# Mutating a minibinder against a DUF306 protein

The target is a DUF306 domain-containing protein from Chryseobacterium.

Target sequence: MKNLYYYLSALFLFVFLTACKTTPATEQKPTDITGKTWKLTELNGQPIRLKNPKNNPYFKLNTEGMRYEGHAGCNGFGGTFEIKPDMMRIKFNQGMSTMMACEDLETEQLFTKAVLAADNYSVNGNTLTLNKARMAPLAKFVLQP

Starting binder sequence: SERERQRQRYLQFMRRFVRRHGQWSESDLLWFMSWQLSQHVDPEMQRELMREFRRMVRQEQRRQRRQGGGHRQ

The two are predicted to dock like this:
């Protein structure tokens, strides 16, 4: 009969040791590329050519809600992203955009395609590079102050 | 006035936007439009337009639920 009391006492103590901790789940720590605005300079190894300099594509990565936002050329665009900084991996999920035409729409289409295709990144000084696997870089960006 | 024309252009744009992106959550739609308007209009206009946009989003999502639940052949 004493063994039953020890099992009940051990079970009670075990329950106290398994107290749950509340963990925030939806945000990640800032990284070297989040919270910053990145202005496009190259697509597929070529310097971008814009008919209107105000159409220069850019994005910002926000850790609140894990959302990207920016300008793709003719349109504002935004969506969600995933990042694994320890592995230098990133994924831009399909997002929303405005639907306007302008003279730099071809650049916008190439930019959007490159961003959605990327699966990893590198940073060298003020330059961000988006890549797909080990192929040639898809896009390069300069840090905007 | 030009301010009222601007307001009407954004209302029309927002109606089209909601129809195109109606499958997105309310929080995502509000976030995107709030950021978009912050780039183009003053804060007072943004607050006014965002009140209207929130109504448009809820109306569209209610419409989609009725369509999904009301299938008949």
């Amino acid at each position: 009969m004493k063994n039953l009391y020890y099992y009940l006492s051990a079970l009670f103590l075990f329950v106290f040791l398994t107290a749950c901790k509340t963990t925030p789940a939806t945000e990640q720590k800032p990284t070297d590329i989040t919270g910053k605005t990145w202005k496009l300079t190259e697509l597929n190894g070529q310097p971008i050519r814009l008919k209107n300099p105000k159409n220069n594509p850019y994005f910002k990565l926000n850790t609140e809600g894990m959302r990207y936002e920016g300008h793709a050329g003719c349109n504002g665009f935004g969506g969600t992203f995933e990042i694994k900084p320890d592995m230098m991996r990133i994924k831009f999920n399909q997002g929303m955009s405005t639907m306007m035409a302008c003279e730099d729409l071809e650049t916008e289409q190439l930019f959007t395609k490159a961003v959605l295709a990327a699966d990893n990144y590198s940073v060298n000084g003020n330059t961000l590079t988006l890549n797909k696997a080990r192929m040639a870089p898809l896009a390069k960006f300069v840090l905007q102050p | 006035s030009e301010r009222e024309r601007q307001r009407q252009r954004y209302l029309q744009f927002m109606r089209r936007f909601v129809r195109r992106h109606g499958q997105w959550s309310e929080s995502d739609l509000l976030w995107f439009m709030s950021w978009q308007l912050s780039q183009h209009v003053d804060p007072e206009m943004q607050r006014e337009l965002m009140r209207e946009f929130r109504r448009m989003v809820r109306q569209e999502q209610r419409r989609q639920r009725r369509q999904g639940g009301g299938h008949r052949q």

All structures and binding effects here are computed, not measured, and may be mistaken.

## W31E

With W31E, predicted binding is much weaker. In the binder's second helix, W31 lies against target residues R67, Y68, E69, G78 and M96 and hydrogen-bonds to E69. With glutamate, the binder cannot be placed reliably, probably because a broad ring gives way to a negative charge near the target's E69. The starting design remains the parent sequence, on which the next mutation is made.

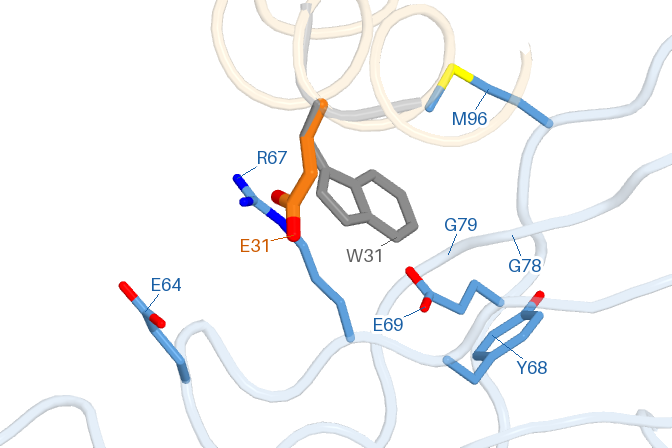
W31E overlaid on the parent's pose, with the old side chain gray, the new one orange and target residues, including R67, E69 and M96, blue. Dashes in these pictures mark polar contacts in a single prediction; the description keeps to bonds found in a majority of the models.

## F32E

F32E comes out far behind in the prediction and is dropped. The binder's F32, also in helix 2, covers the target's G76, F77 and G78 strand and its M96, S97 and T98 loop. Glycines leave room for a flat ring to approach the backbone, where burying a charge is likely costly. No dependable bound arrangement emerges for the variant.

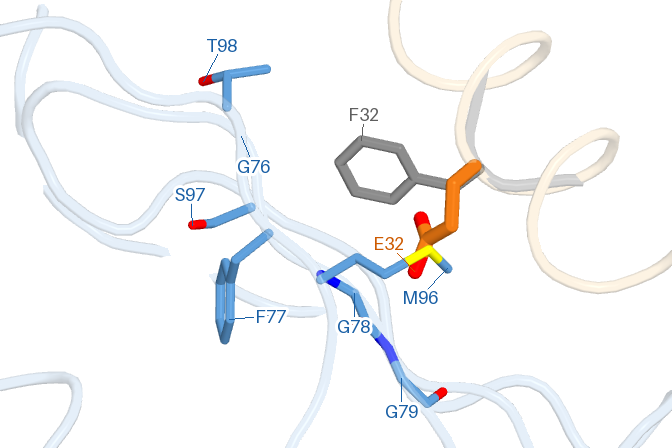
F32E overlaid on the parent's pose, beside target residues G76, G78 and M96.

## H21Y

The H21Y variant is predicted to bind more tightly. In helix 1, tyrosine keeps histidine's contact with target M96 and adds a hydrogen bond to the backbone of target S97. That bond may explain the gain, although the binder's W31 loses its own bond to target E69. H21Y joins the parent sequence.

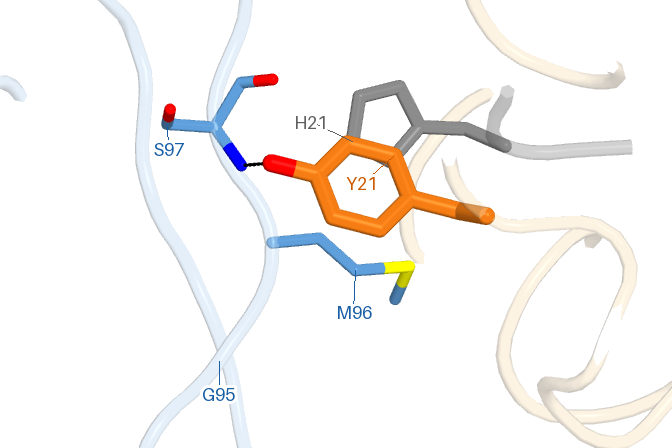
H21Y beside target residues G95, M96 and S97.

## Q36Y

Predicted binding is stronger with Q36Y, which is also carried forward. Both side chains reach from helix 2 to target G76 and T98, so the ring presumably fits that same surface better than a flexible amide does. Nearby, the binder's F32 loses contact with target S97.

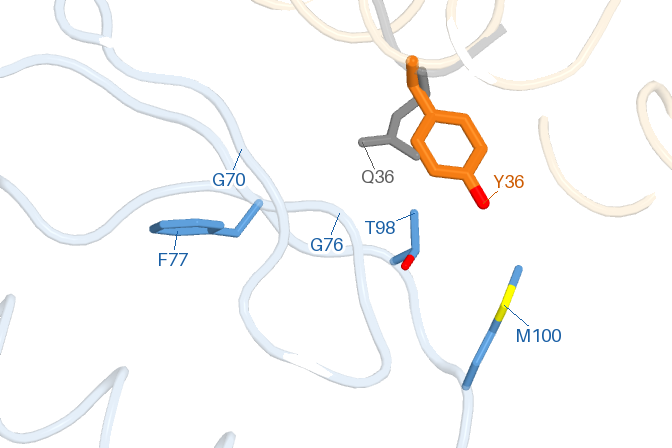
Q36Y near target residues G76 and T98.

## F32Y

F32Y is predicted to bind far more weakly and is discarded. It adds only a hydroxyl to the ring that sits between the target's G76–G78 strand and its M96 and T98, yet the binder's placement becomes uncertain. The site may lack either space or a hydrogen-bond partner for that group.

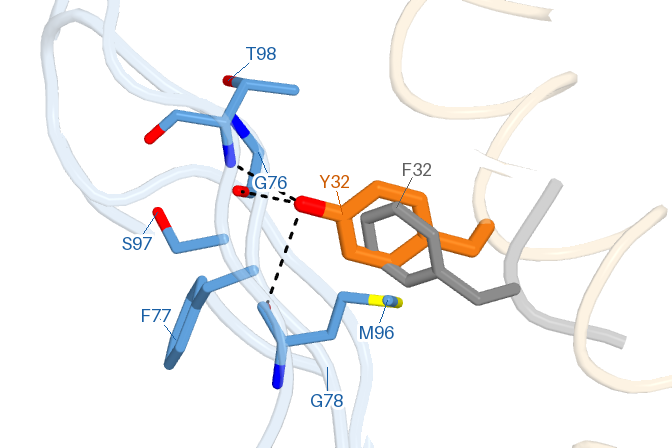
F32Y among target residues G76, F77, G78 and M96.

## Y21L/H40Q

Together, Y21L/H40Q fall far behind in the prediction, and neither is kept. Leucine loses tyrosine's contact with target M96 and its bond to target S97, while binder position 40 has no lasting contact before or after. Losing the ring is the likelier cause, though this step does not separate the mutations.

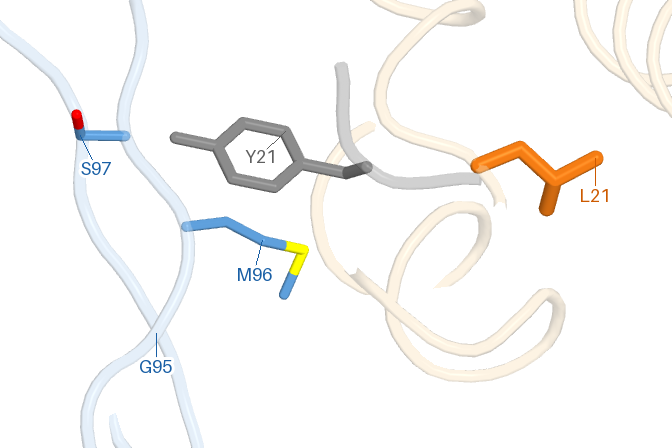
Y21L beside target residues G95, M96 and S97.

## Y36T

Y36T makes predicted binding weaker, so tyrosine stays. Where the ring rests on target G76 and T98, the shorter threonine only grazes T98. The binder regains the bond from W31 to target E69 and the contact from F32 to target S97, but these apparently do not compensate.

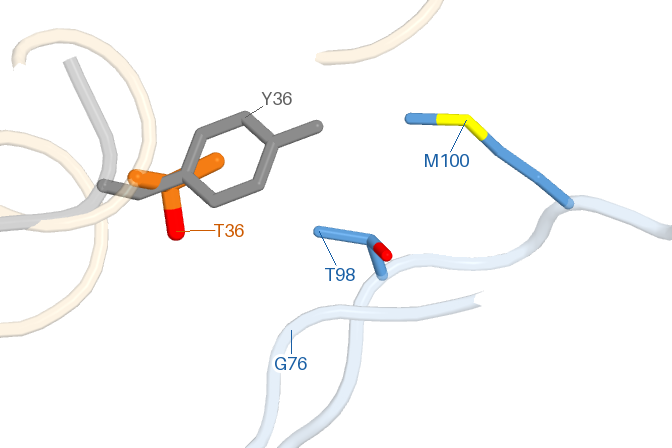
Y36T near target residues G76, T98 and M100.

## F17Y

For F17Y, predicted binding is much weaker, and the parent sequence stands. Both rings reach from helix 1 to target M96, so the contacts do not explain the loss. One possibility is that a polar group is poorly accommodated here.

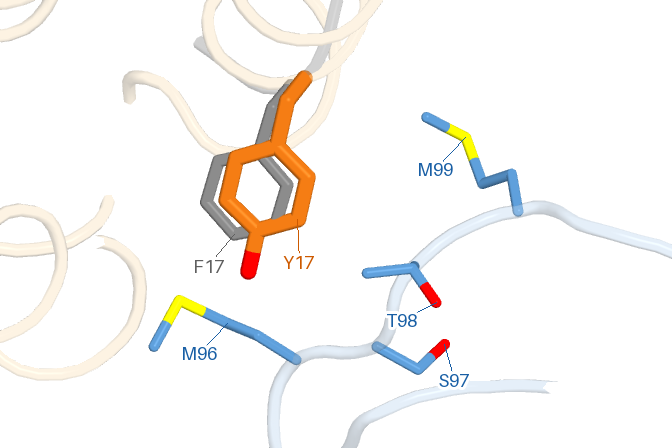
F17Y along target residues M96 to M99.

## F13Q/Y21F

F13Q/Y21F comes out about level in the prediction and is not adopted. Binder position 13, in helix 1, trades target T98 for M100. F21 lacks tyrosine's hydrogen bond but touches target M96 and S97, and the binder's F17 also reaches S97. The bond may be dispensable while a ring remains, although the two mutations could be offsetting each other.

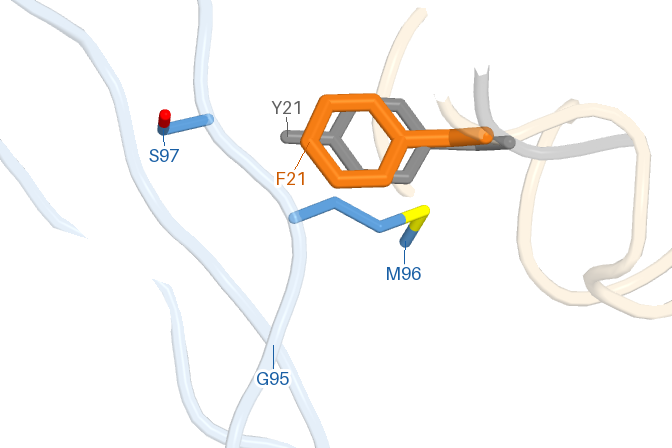
Y21F beside target residues G95, M96 and S97.

## W24Q

Predicted binding is essentially unchanged by W24Q, and the parent keeps tryptophan. From the loop between the binder's helices, W24 touches target Q94, G95 and M96. Glutamine retains only M96, which the binder's L29 now also meets. Either the lost contacts matter little or the new one makes up for them.

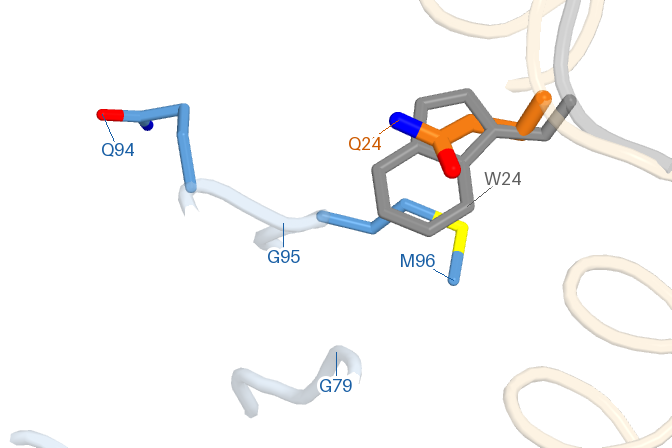
W24Q near target residues Q94, G95 and M96.

## F32N/Y36R

The F32N/Y36R variant is predicted to bind much more weakly and is set aside. Both rings that cover target G76 and T98 give way to polar side chains, and the modelled complex is too uncertain to read contacts from. Earlier steps suggest that losing F32 could be enough, but arginine's share is unknown.

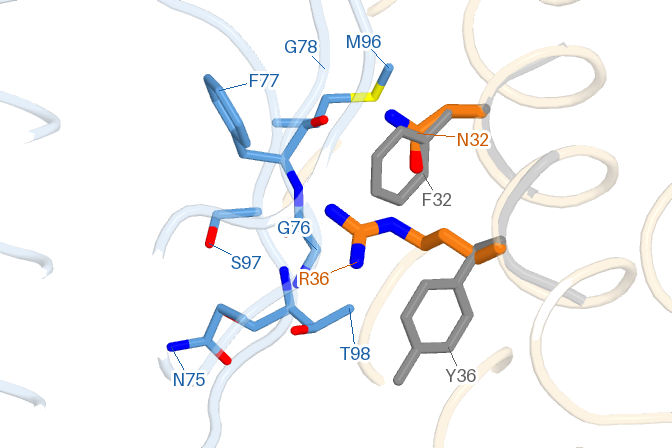
F32N/Y36R overlaid on the parent's pose, near target residues G76, M96 and T98.

## F17R

F17R lands far behind the parent sequence in the prediction and is not kept. Arginine gives up the packing against target M96 and only brushes S97, T98 and M99, while the binder's F32 trades target T98 for S97. Taken with F17Y, this suggests that position 17 needs a nonpolar partner for the methionine.

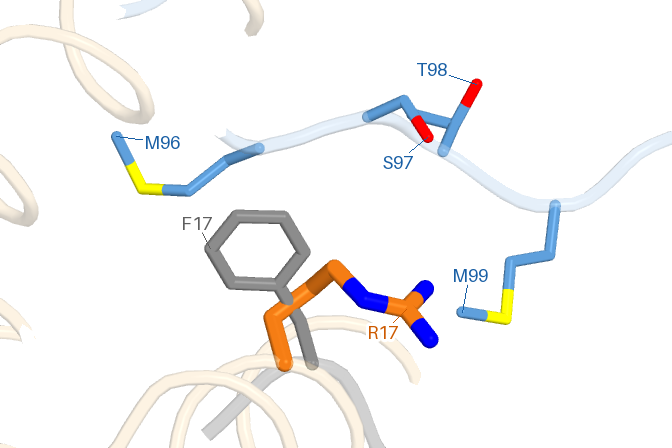
F17R along target residues M96 to M99.

## F32T

With F32T, predicted binding is far weaker, so phenylalanine stays. No convincing binding mode is found. Small, branched and polar, threonine probably cannot bridge the target's G76–G78 strand and M96 loop as a flat hydrophobic ring does.

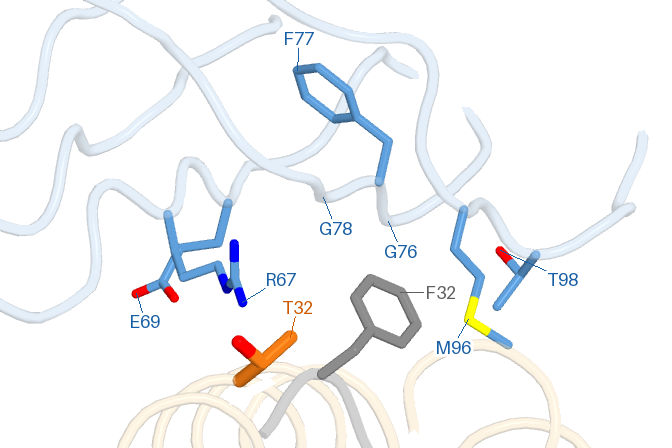
F32T among target residues G76, G78, M96 and T98.

## H40Y

H40Y is predicted to bind about as tightly as the parent sequence and is left out. Histidine at this helix 2 position has no stable partner on the target, whereas tyrosine both rests against and hydrogen-bonds to target H71. An added contact need not bring a net gain, perhaps because exposed polar groups already bond well to water.

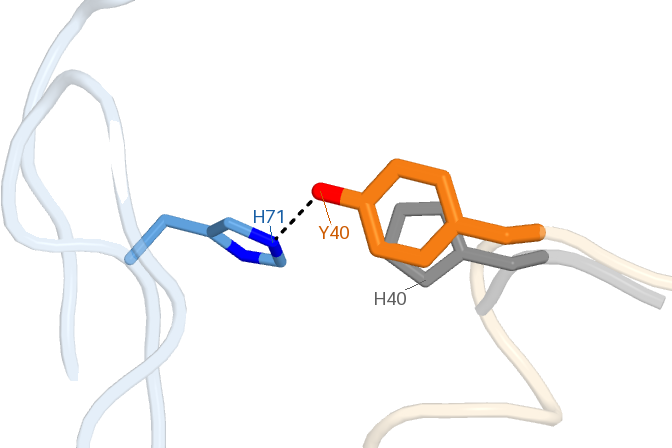
H40Y beside target residue H71.

## F13V/L30E

F13V/L30E comes out ahead in the prediction and becomes the parent sequence. Valine keeps phenylalanine's contact with target T98 and adds M100, while the binder's F17 gains target S97. Position 30 in helix 2 makes no persistent target contact with either side chain. Valine may fit the loop better, or glutamate may better suit a position outside the interface, but neither can be credited alone.

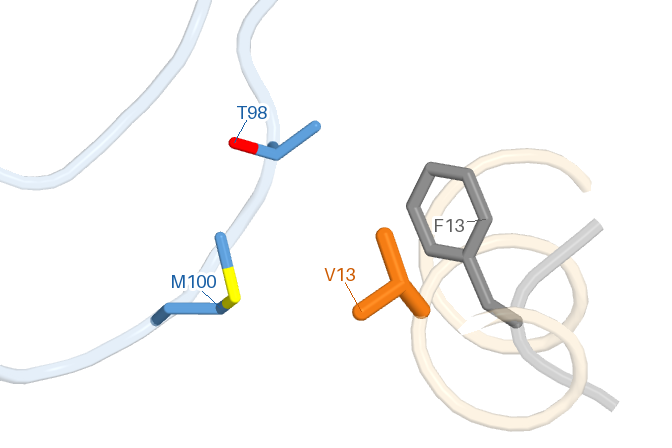
F13V beside target residues T98 and M100.

## Y21H

The reversion Y21H leaves predicted binding about the same, and tyrosine is retained. Histidine now matches tyrosine in touching target M96 and bonding to the backbone of target S97. It lacked that bond in the starting design, which suggests that the value of a mutation depends on the surrounding sequence.

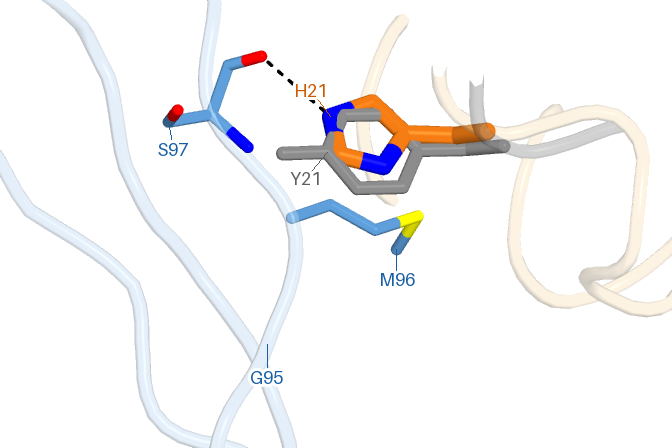
Y21H beside target residues G95, M96 and S97.

## The resulting design: F13V/H21Y/L30E/Q36Y

The best design overall carries these four mutations and is predicted to bind much more tightly than the starting binder, with a confidently modelled interface.

Final binder sequence: SERERQRQRYLQVMRRFVRRYGQWSESDLEWFMSWYLSQHVDPEMQRELMREFRRMVRQEQRRQRRQGGGHRQ

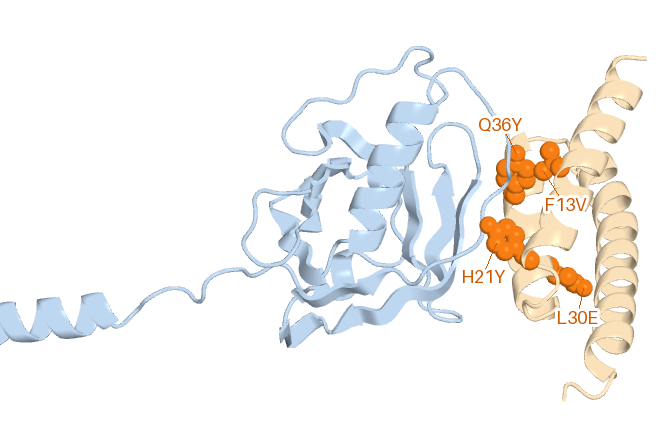
The whole final complex, with the target pale blue, the binder pale orange and the side chains of F13V/H21Y/L30E/Q36Y as orange spheres.

## What this target wants from a binder

The predictions favor aromatic side chains laid across the target's glycine-rich strands and around its M96 loop. Binder residues W31, F32 and F17 appear to carry the interface, since every tested replacement makes predicted binding much weaker. They also favor tyrosine at 36, over target G76 and T98, and a ring at 21 against target M96, where tyrosine and histidine do about equally well in the final sequence. V13 and E30 are favored as a pair.

In the final model, the binder's D28 forms a salt bridge with target R67, W35 covers target E69, G70 and G76, and R16 and R20 meet target M99, though no step tests these residues. Binder positions 24 and 40 look more tolerant.

The predictions argue against a negative charge at 31, a small polar residue at 36 and, less certainly, leucine at 21. Above all, they disfavor polar or charged groups at 17 and 32, even a single hydroxyl added to the ring.